# Side-chain replacements in a minibinder against a mitomycin resistance protein

The target is a bacterial mitomycin resistance protein, or possibly one domain of it.

Target sequence: MATETRQLGDLISVGPAMLRDFEMLGIRSVVQLAEQDPRRMFERLGRKRGQRQDPCVLDTFCAAVAQARNPRLPPEQCQWWYWSRKRKSAK

Starting 94-residue minibinder: GYIFIVRSEGVSFRDWKIQAEDLMRNFSSWNILREPDVHFAWSKDGNNTVSIRYDDGTVYASAASKSLRKIRRYRRIIEDLFDKYGLPRYVLDL

The predicted pose of the binder on its target:
């Protein structure tokens, strides 16, 4: 089995602000990220920052965790808008 | 990598369709997926993406790239589009 070689910044949905968010949440590797629940990450980030974050942040967390769990994730699922559509269509 | 999202509210679906096609003309050499509520373009190497989505009166435009130079270019294209159609911008950097 191949060792995980990706860095967090290699993920499509992850830019500098997200890397700072991961640092605040104590997430330092793709392996750690793959273990996370995006909803819990979003709630924890809101508590650490003292305010609810933009829902698009939750959608990017979903895209990032999905990529961490599957290095062959289909391109559409790497996109924040894919997860936004799922969130908005959920009951 | 680098990613941002720009949004504007108070947009009709009819206007979005015009705006979305206008944006995609800048990426005619890329792969383009056109769905009823999103146009999504990606470069042949998969390292660069641009999207424009409609959701209940809101237009979202977004780009991602591994290159700082390229992400700045895509942002300028999207901002010029929003200016062209008189769309106020709210930007989220990620």

The site spans the target's loop and helices from Gly9 to Met18, a patch around Asp54, Cys56 and Thr60, and a largely helical stretch from Pro75 to Lys88. All structures here are computed models, and the binding outcomes drawn from them are predictions, not measurements.

Each variant carries replacements in the binder and is compared with the working design, the best one so far.

## Tyr2→Trp + Phe40→Leu

With Tyr2→Trp + Phe40→Leu, the binder is predicted to bind much more loosely. Trp2 rests on target Pro16, as tyrosine did. The smaller Leu40, on the third strand, keeps target Gln79 and Trp81 but loses Glu76, and the binder's terminal Leu94 loses backbone hydrogen bonds. Either replacement could be responsible.

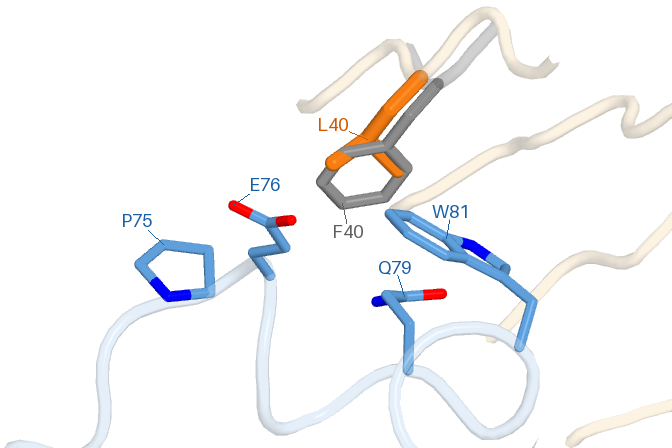
Phe40→Leu beside target Pro75, Glu76, Gln79 and Trp81, with the old side chain gray, the new one orange and target residues blue. The close-ups each come from a single predicted structure, whose polar contacts are dashed; the text goes by what most predictions agree on, which may be fewer bonds.

## Arg72→Glu + Tyr74→Phe

Once Arg72→Glu + Tyr74→Phe is introduced, binding is expected to increase. Both positions lie in the binder's second helix, without steady target contact before or after. Binder Phe40 newly reaches target Pro75, but the contacts do not explain how the pair helps. This becomes the working design.

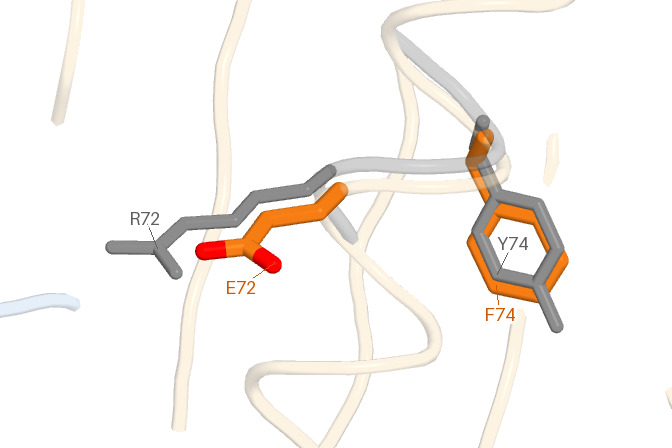
Arg72→Glu + Tyr74→Phe, with no target residue close enough to draw.

## Leu92→Gln + Leu94→Met

For Leu92→Gln + Leu94→Met, predicted binding deteriorates sharply. On the last strand, Leu92 lay against target Asp54, which polar Gln92 only grazes. Leu94 sat against target Met18 and Thr60, its backbone hydrogen-bonded to Gly15, Ala17 and Met18. Met94 shifts toward target Val57 and keeps only the bond to Met18, suggesting a loosened terminus.

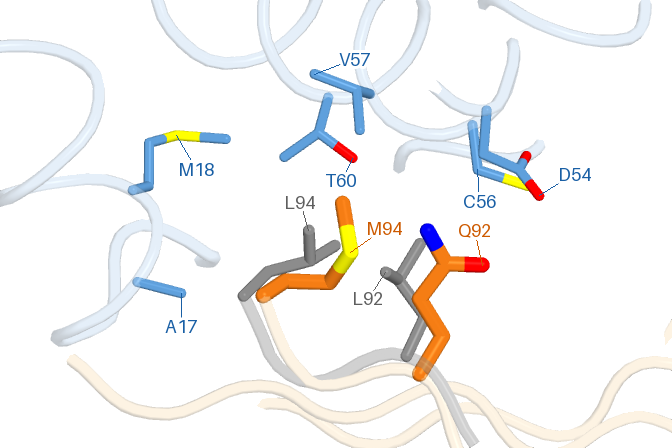
Leu92→Gln + Leu94→Met near target Met18, Asp54, Val57 and Thr60.

## Phe40→Tyr

With Phe40→Tyr, the binder is predicted to bind more loosely. Phenylalanine spanned target Pro75, Glu76, Gln79 and Trp81, whereas tyrosine holds only Trp81. The added hydroxyl needs room and a hydrogen-bond partner, and may displace the ring for lack of them.

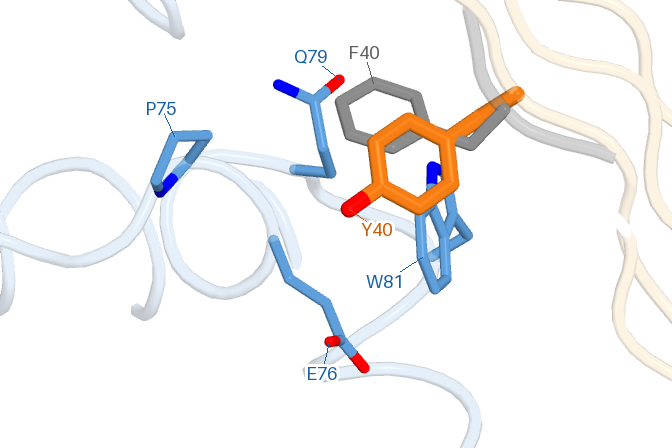
Phe40→Tyr beside target Pro75, Glu76, Gln79 and Trp81.

## Leu94→Met

Once Leu94→Met is made alone, binding is expected to decrease greatly. The backbone hydrogen bonds survive, but the side chain leaves target Met18 and Thr60 for Cys56 and Val57. Both residues are hydrophobic, so leucine's compact, branched shape seems to matter. This replacement could also account for the earlier loss alongside Gln92.

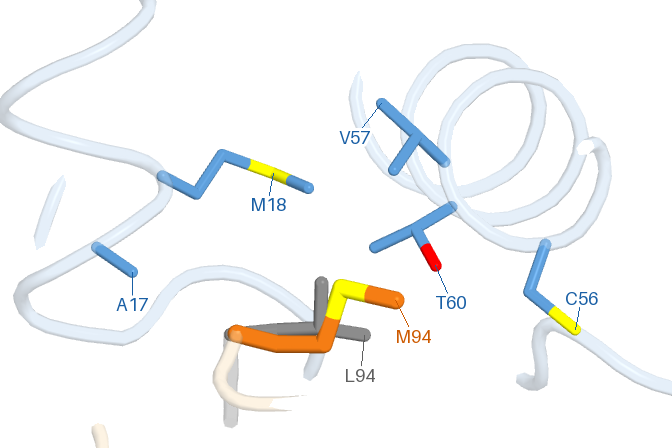
Leu94→Met among target Met18, Cys56, Val57 and Thr60.

## Ile3→Leu + Ser62→Gln

For Ile3→Leu + Ser62→Gln, predicted binding deteriorates severely. Leu3 keeps the first strand's contact with target Ser13. On the fifth strand, Ser62 both nestled against and hydrogen-bonded to target Trp80; longer Gln62 bonds to Gln79 and Trp80 but loses the close fit. Binder Arg7 also loses its salt bridge to target Asp54. Extra hydrogen bonding evidently need not help, though neither replacement is isolated.

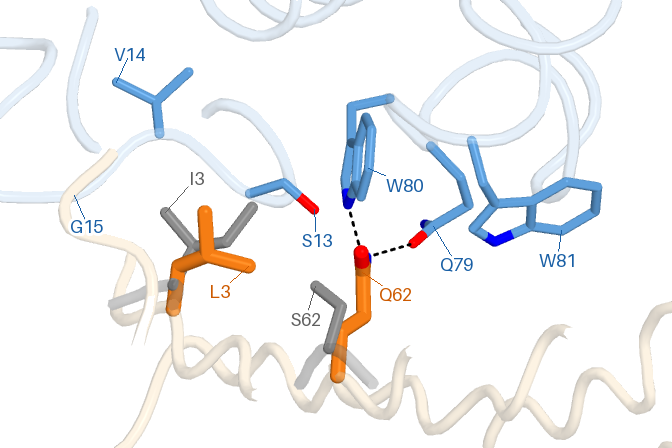
Ile3→Leu + Ser62→Gln near target Ser13, Gln79 and Trp80.

## Phe40→Ile + Ala64→Asp

With Phe40→Ile + Ala64→Asp, the binder is predicted to bind far more loosely. Ile40 retains only target Trp81, presumably lacking the ring's breadth. Asp64, like alanine, hardly reaches target Ile12, and its charge finds no salt bridge. Both may contribute.

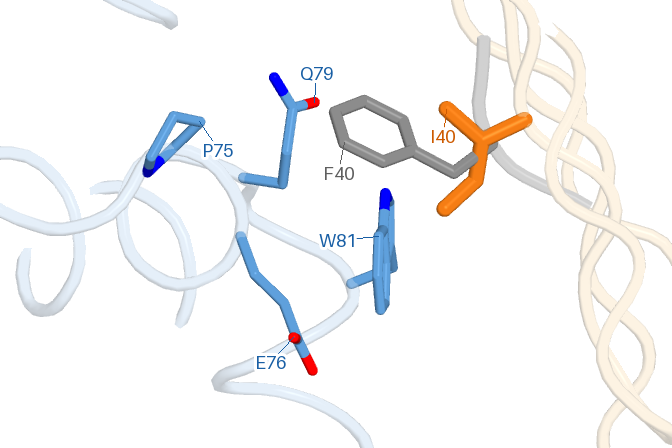
Phe40→Ile beside target Pro75, Glu76, Gln79 and Trp81.

## Gly1→Phe + Asp55→Arg

Once Gly1→Phe + Asp55→Arg is introduced, binding is expected to fall steeply. Phe1 gains packing against target Asp10, Leu11 and Ile12 but gives up glycine's backbone hydrogen bond to Val14. On the fourth strand, Arg55 turns a salt bridge with target Lys88 into a meeting of positive charges. Either is a plausible cost.

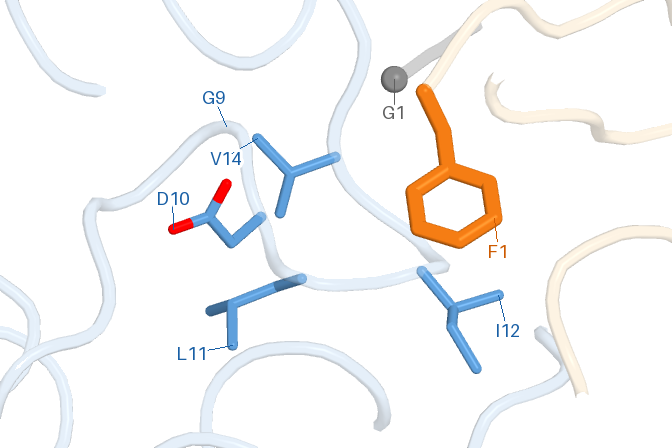
Gly1→Phe beside target Gly9, Asp10, Leu11, Ile12 and Val14.

## Arg53→Tyr

For Arg53→Tyr, predicted binding improves. In the working design, this fourth-strand arginine hydrogen-bonds to target Ser84. Tyrosine keeps that bond and lies against Trp80, Trp81, Ser84 and Arg85, while binder Ser51 gains a hydrogen bond to target Trp81. A neutral ring probably suits these tryptophans and the nearby positive charge better than arginine does. Tyr53 joins the working design.

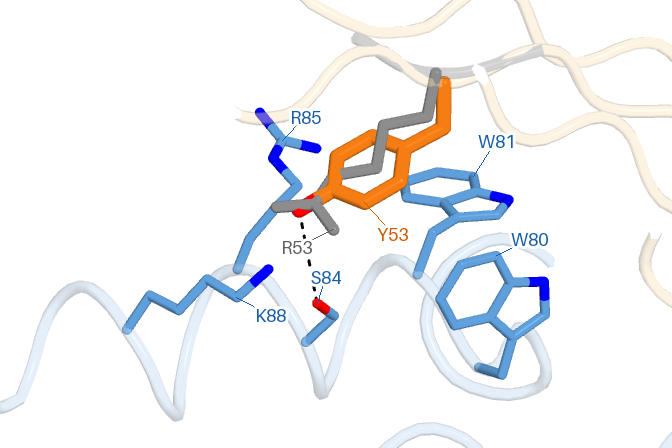
Arg53→Tyr among target Trp80, Trp81, Ser84, Arg85 and Lys88.

## Ile3→Leu + Leu92→Ile

With Ile3→Leu + Leu92→Ile, the binder is predicted to bind more loosely. Leu3 still meets target Ser13, and Ile92 adds Cys56 to its Asp54 contact. However, binder Leu94 loses its backbone bonds to target Gly15 and Ala17, so even altered branching may unsettle the terminus.

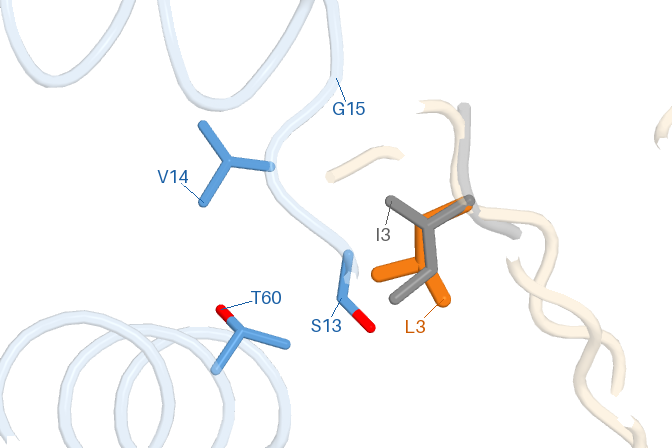
Ile3→Leu near target Ser13, Val14, Gly15 and Thr60.

## Glu35→Leu

Once Glu35→Leu is made, binding is expected to stay about level. On the second strand, glutamate formed a salt bridge with target Arg85 but also sat near negative Glu76. Leucine gives up both interactions, so lost attraction and relieved repulsion may cancel. The working design keeps Glu35.

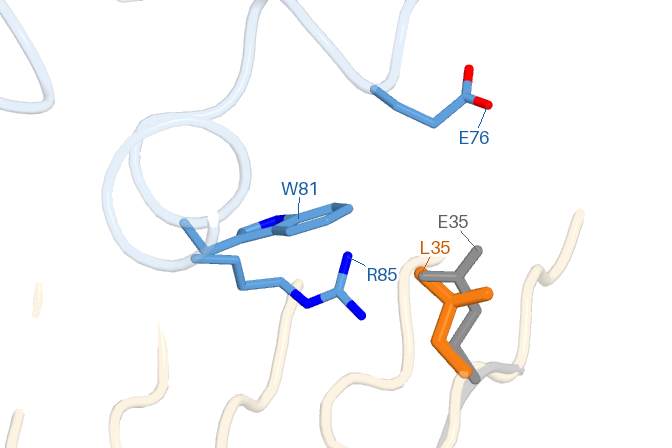
Glu35→Leu near target Glu76, Trp81 and Arg85.

## Glu35→Gln + Leu94→Phe

For Glu35→Gln + Leu94→Phe, predicted binding deteriorates greatly. Gln35 trades the salt bridge to target Arg85 for a hydrogen bond. Phe94 keeps the backbone bonds and spreads from target Thr60 onto Met18, Cys56 and Val57, while binder Tyr53 loses its bond to target Ser84. More contact need not mean a better fit, although the pair leaves the cause open.

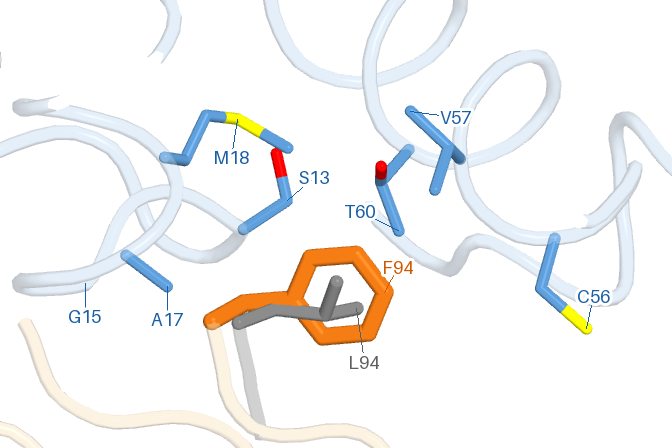
Leu94→Phe among target Met18, Cys56, Val57 and Thr60.

## Ile3→Gly + Glu79→Lys

With Ile3→Gly + Glu79→Lys, the binder is predicted to bind more tightly. Gly3 largely vacates target Ser13, which binder Ala64 and Leu94 now reach, and binder Gly1 gains a backbone bond to target Gly15. Removing bulk may let the surfaces settle together. The charge reversal in the binder's second helix involves no steady contact, but cannot be ruled out. Both replacements are carried forward.

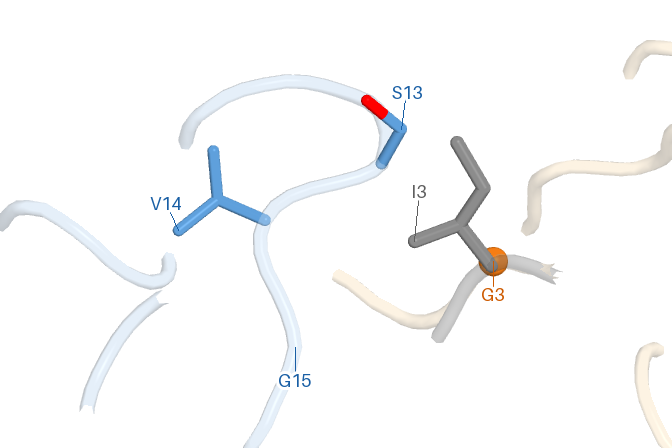
Ile3→Gly beside target Ser13, Val14 and Gly15.

## Arg7→Lys

Once Arg7→Lys is made, binding is expected to stay roughly level. Lysine preserves the first strand's salt bridge to target Asp54, as its positive charge allows. The working design keeps Arg7.

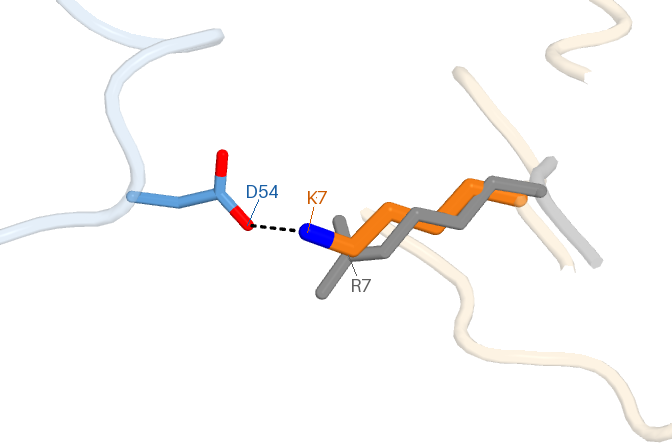
Arg7→Lys beside target Asp54.

## Asp93→Ser

For Asp93→Ser, predicted binding is essentially unchanged. Both residues merely brush target Ala17, so this side chain seems to contribute little despite adjoining binder Leu94. Asp93 stays.

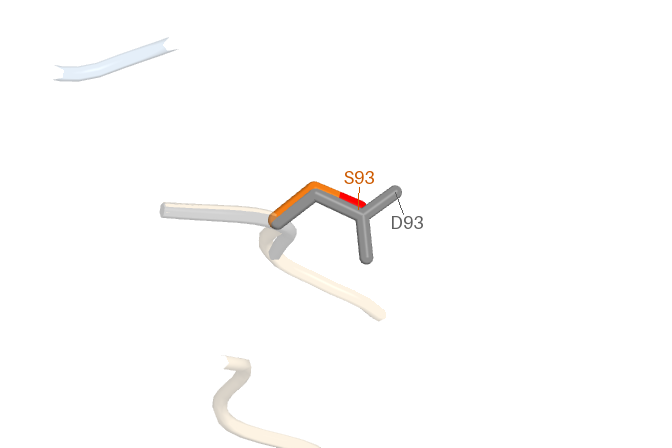
Asp93→Ser, with no target residue close enough to draw.

## Ile5→Leu + Val38→Leu

With Ile5→Leu + Val38→Leu, the binder is predicted to bind about as well as before. Leu5 keeps target Trp80 and adds Cys56; Leu38 keeps Trp81 and adds Arg85. Losses elsewhere, including binder Ala64's contact with target Ser13, may offset these gains. Neither replacement is kept.

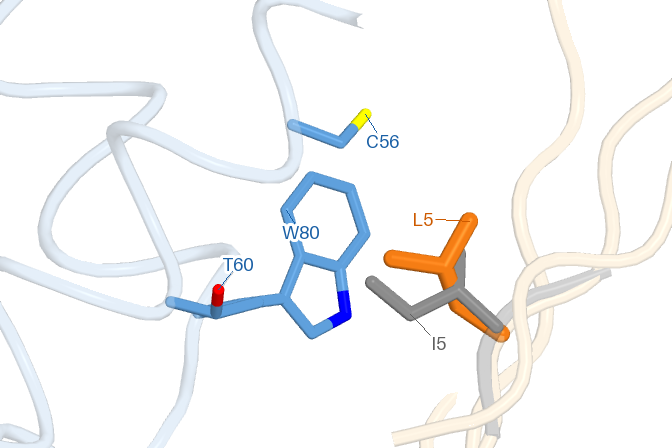
Ile5→Leu near target Cys56, Thr60 and Trp80.

## Arg7→Glu + Glu35→Asp

Once Arg7→Glu + Glu35→Asp is introduced, binding is expected to remain about level. Asp35 reproduces glutamate's relationship with target Arg85 and Glu76. Glu7 replaces the salt bridge to target Asp54 with like charges, suggesting that the bridge is worth little, perhaps because water screens it. The working design stands.

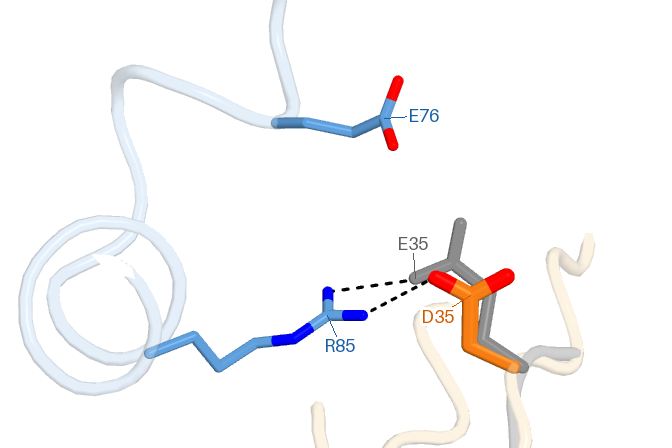
Glu35→Asp near target Glu76 and Arg85.

## Phe40→Ile + Leu94→Glu

For Phe40→Ile + Leu94→Glu, predicted binding deteriorates sharply. Ile40 loses target Pro75 and Glu76. Glu94 abandons leucine's backbone bonds and its packing against target Ser13, Met18 and Thr60, plausibly because a carboxylate is costly to bury. With both regions disturbed, their shares cannot be separated.

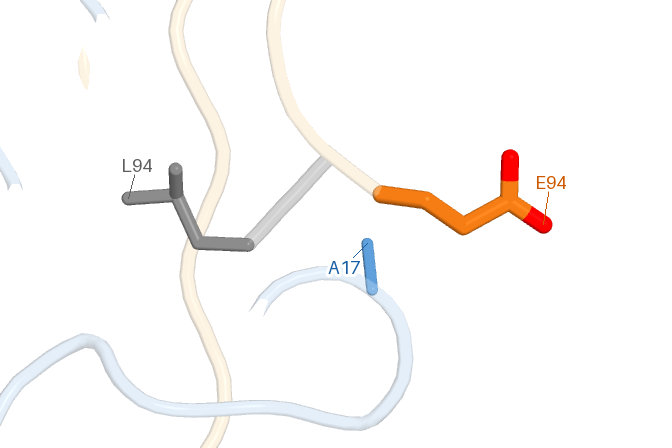
Leu94→Glu near target Ala17, with the old binder overlaid on the new pose.

## The final design

The best design carries Ile3→Gly + Arg53→Tyr + Arg72→Glu + Tyr74→Phe + Glu79→Lys. It is predicted to bind far better than the starting binder, with a confidently modeled interface.

Final sequence: GYGFIVRSEGVSFRDWKIQAEDLMRNFSSWNILREPDVHFAWSKDGNNTVSIYYDDGTVYASAASKSLRKIERFRRIIKDLFDKYGLPRYVLDL

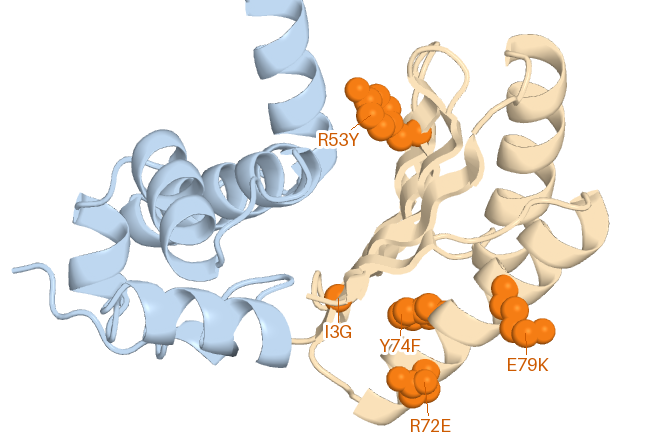
The final complex, with the target pale blue, the binder pale orange and side chains that differ from the start as orange spheres.

## What this target wants from a binder

The predictions favor well-fitted hydrophobic and aromatic side chains. Binder position 94 prefers leucine, packed against target Ser13, Met18 and Thr60 with its backbone bonded to Gly15, Ala17 and Met18. Position 40 prefers phenylalanine across target Pro75, Glu76, Gln79 and Trp81. Position 53 benefits from tyrosine, with its ring against the target's tryptophans and a hydrogen bond to Ser84.

Evidence from paired replacements is less certain, but supports glycine at binder positions 1 and 3 beside the target's loop, small Ser62 against target Trp80, and Asp55 opposite target Lys88. The binder's helix replacements accompany predicted gains without steady contact, whereas its positions 7, 35 and 93 appear tolerant.

The models argue most clearly against methionine at binder position 94 and tyrosine at position 40, and every other variant that altered either position also fared worse. They favor preserving the fit there over simply adding bulk or contacts.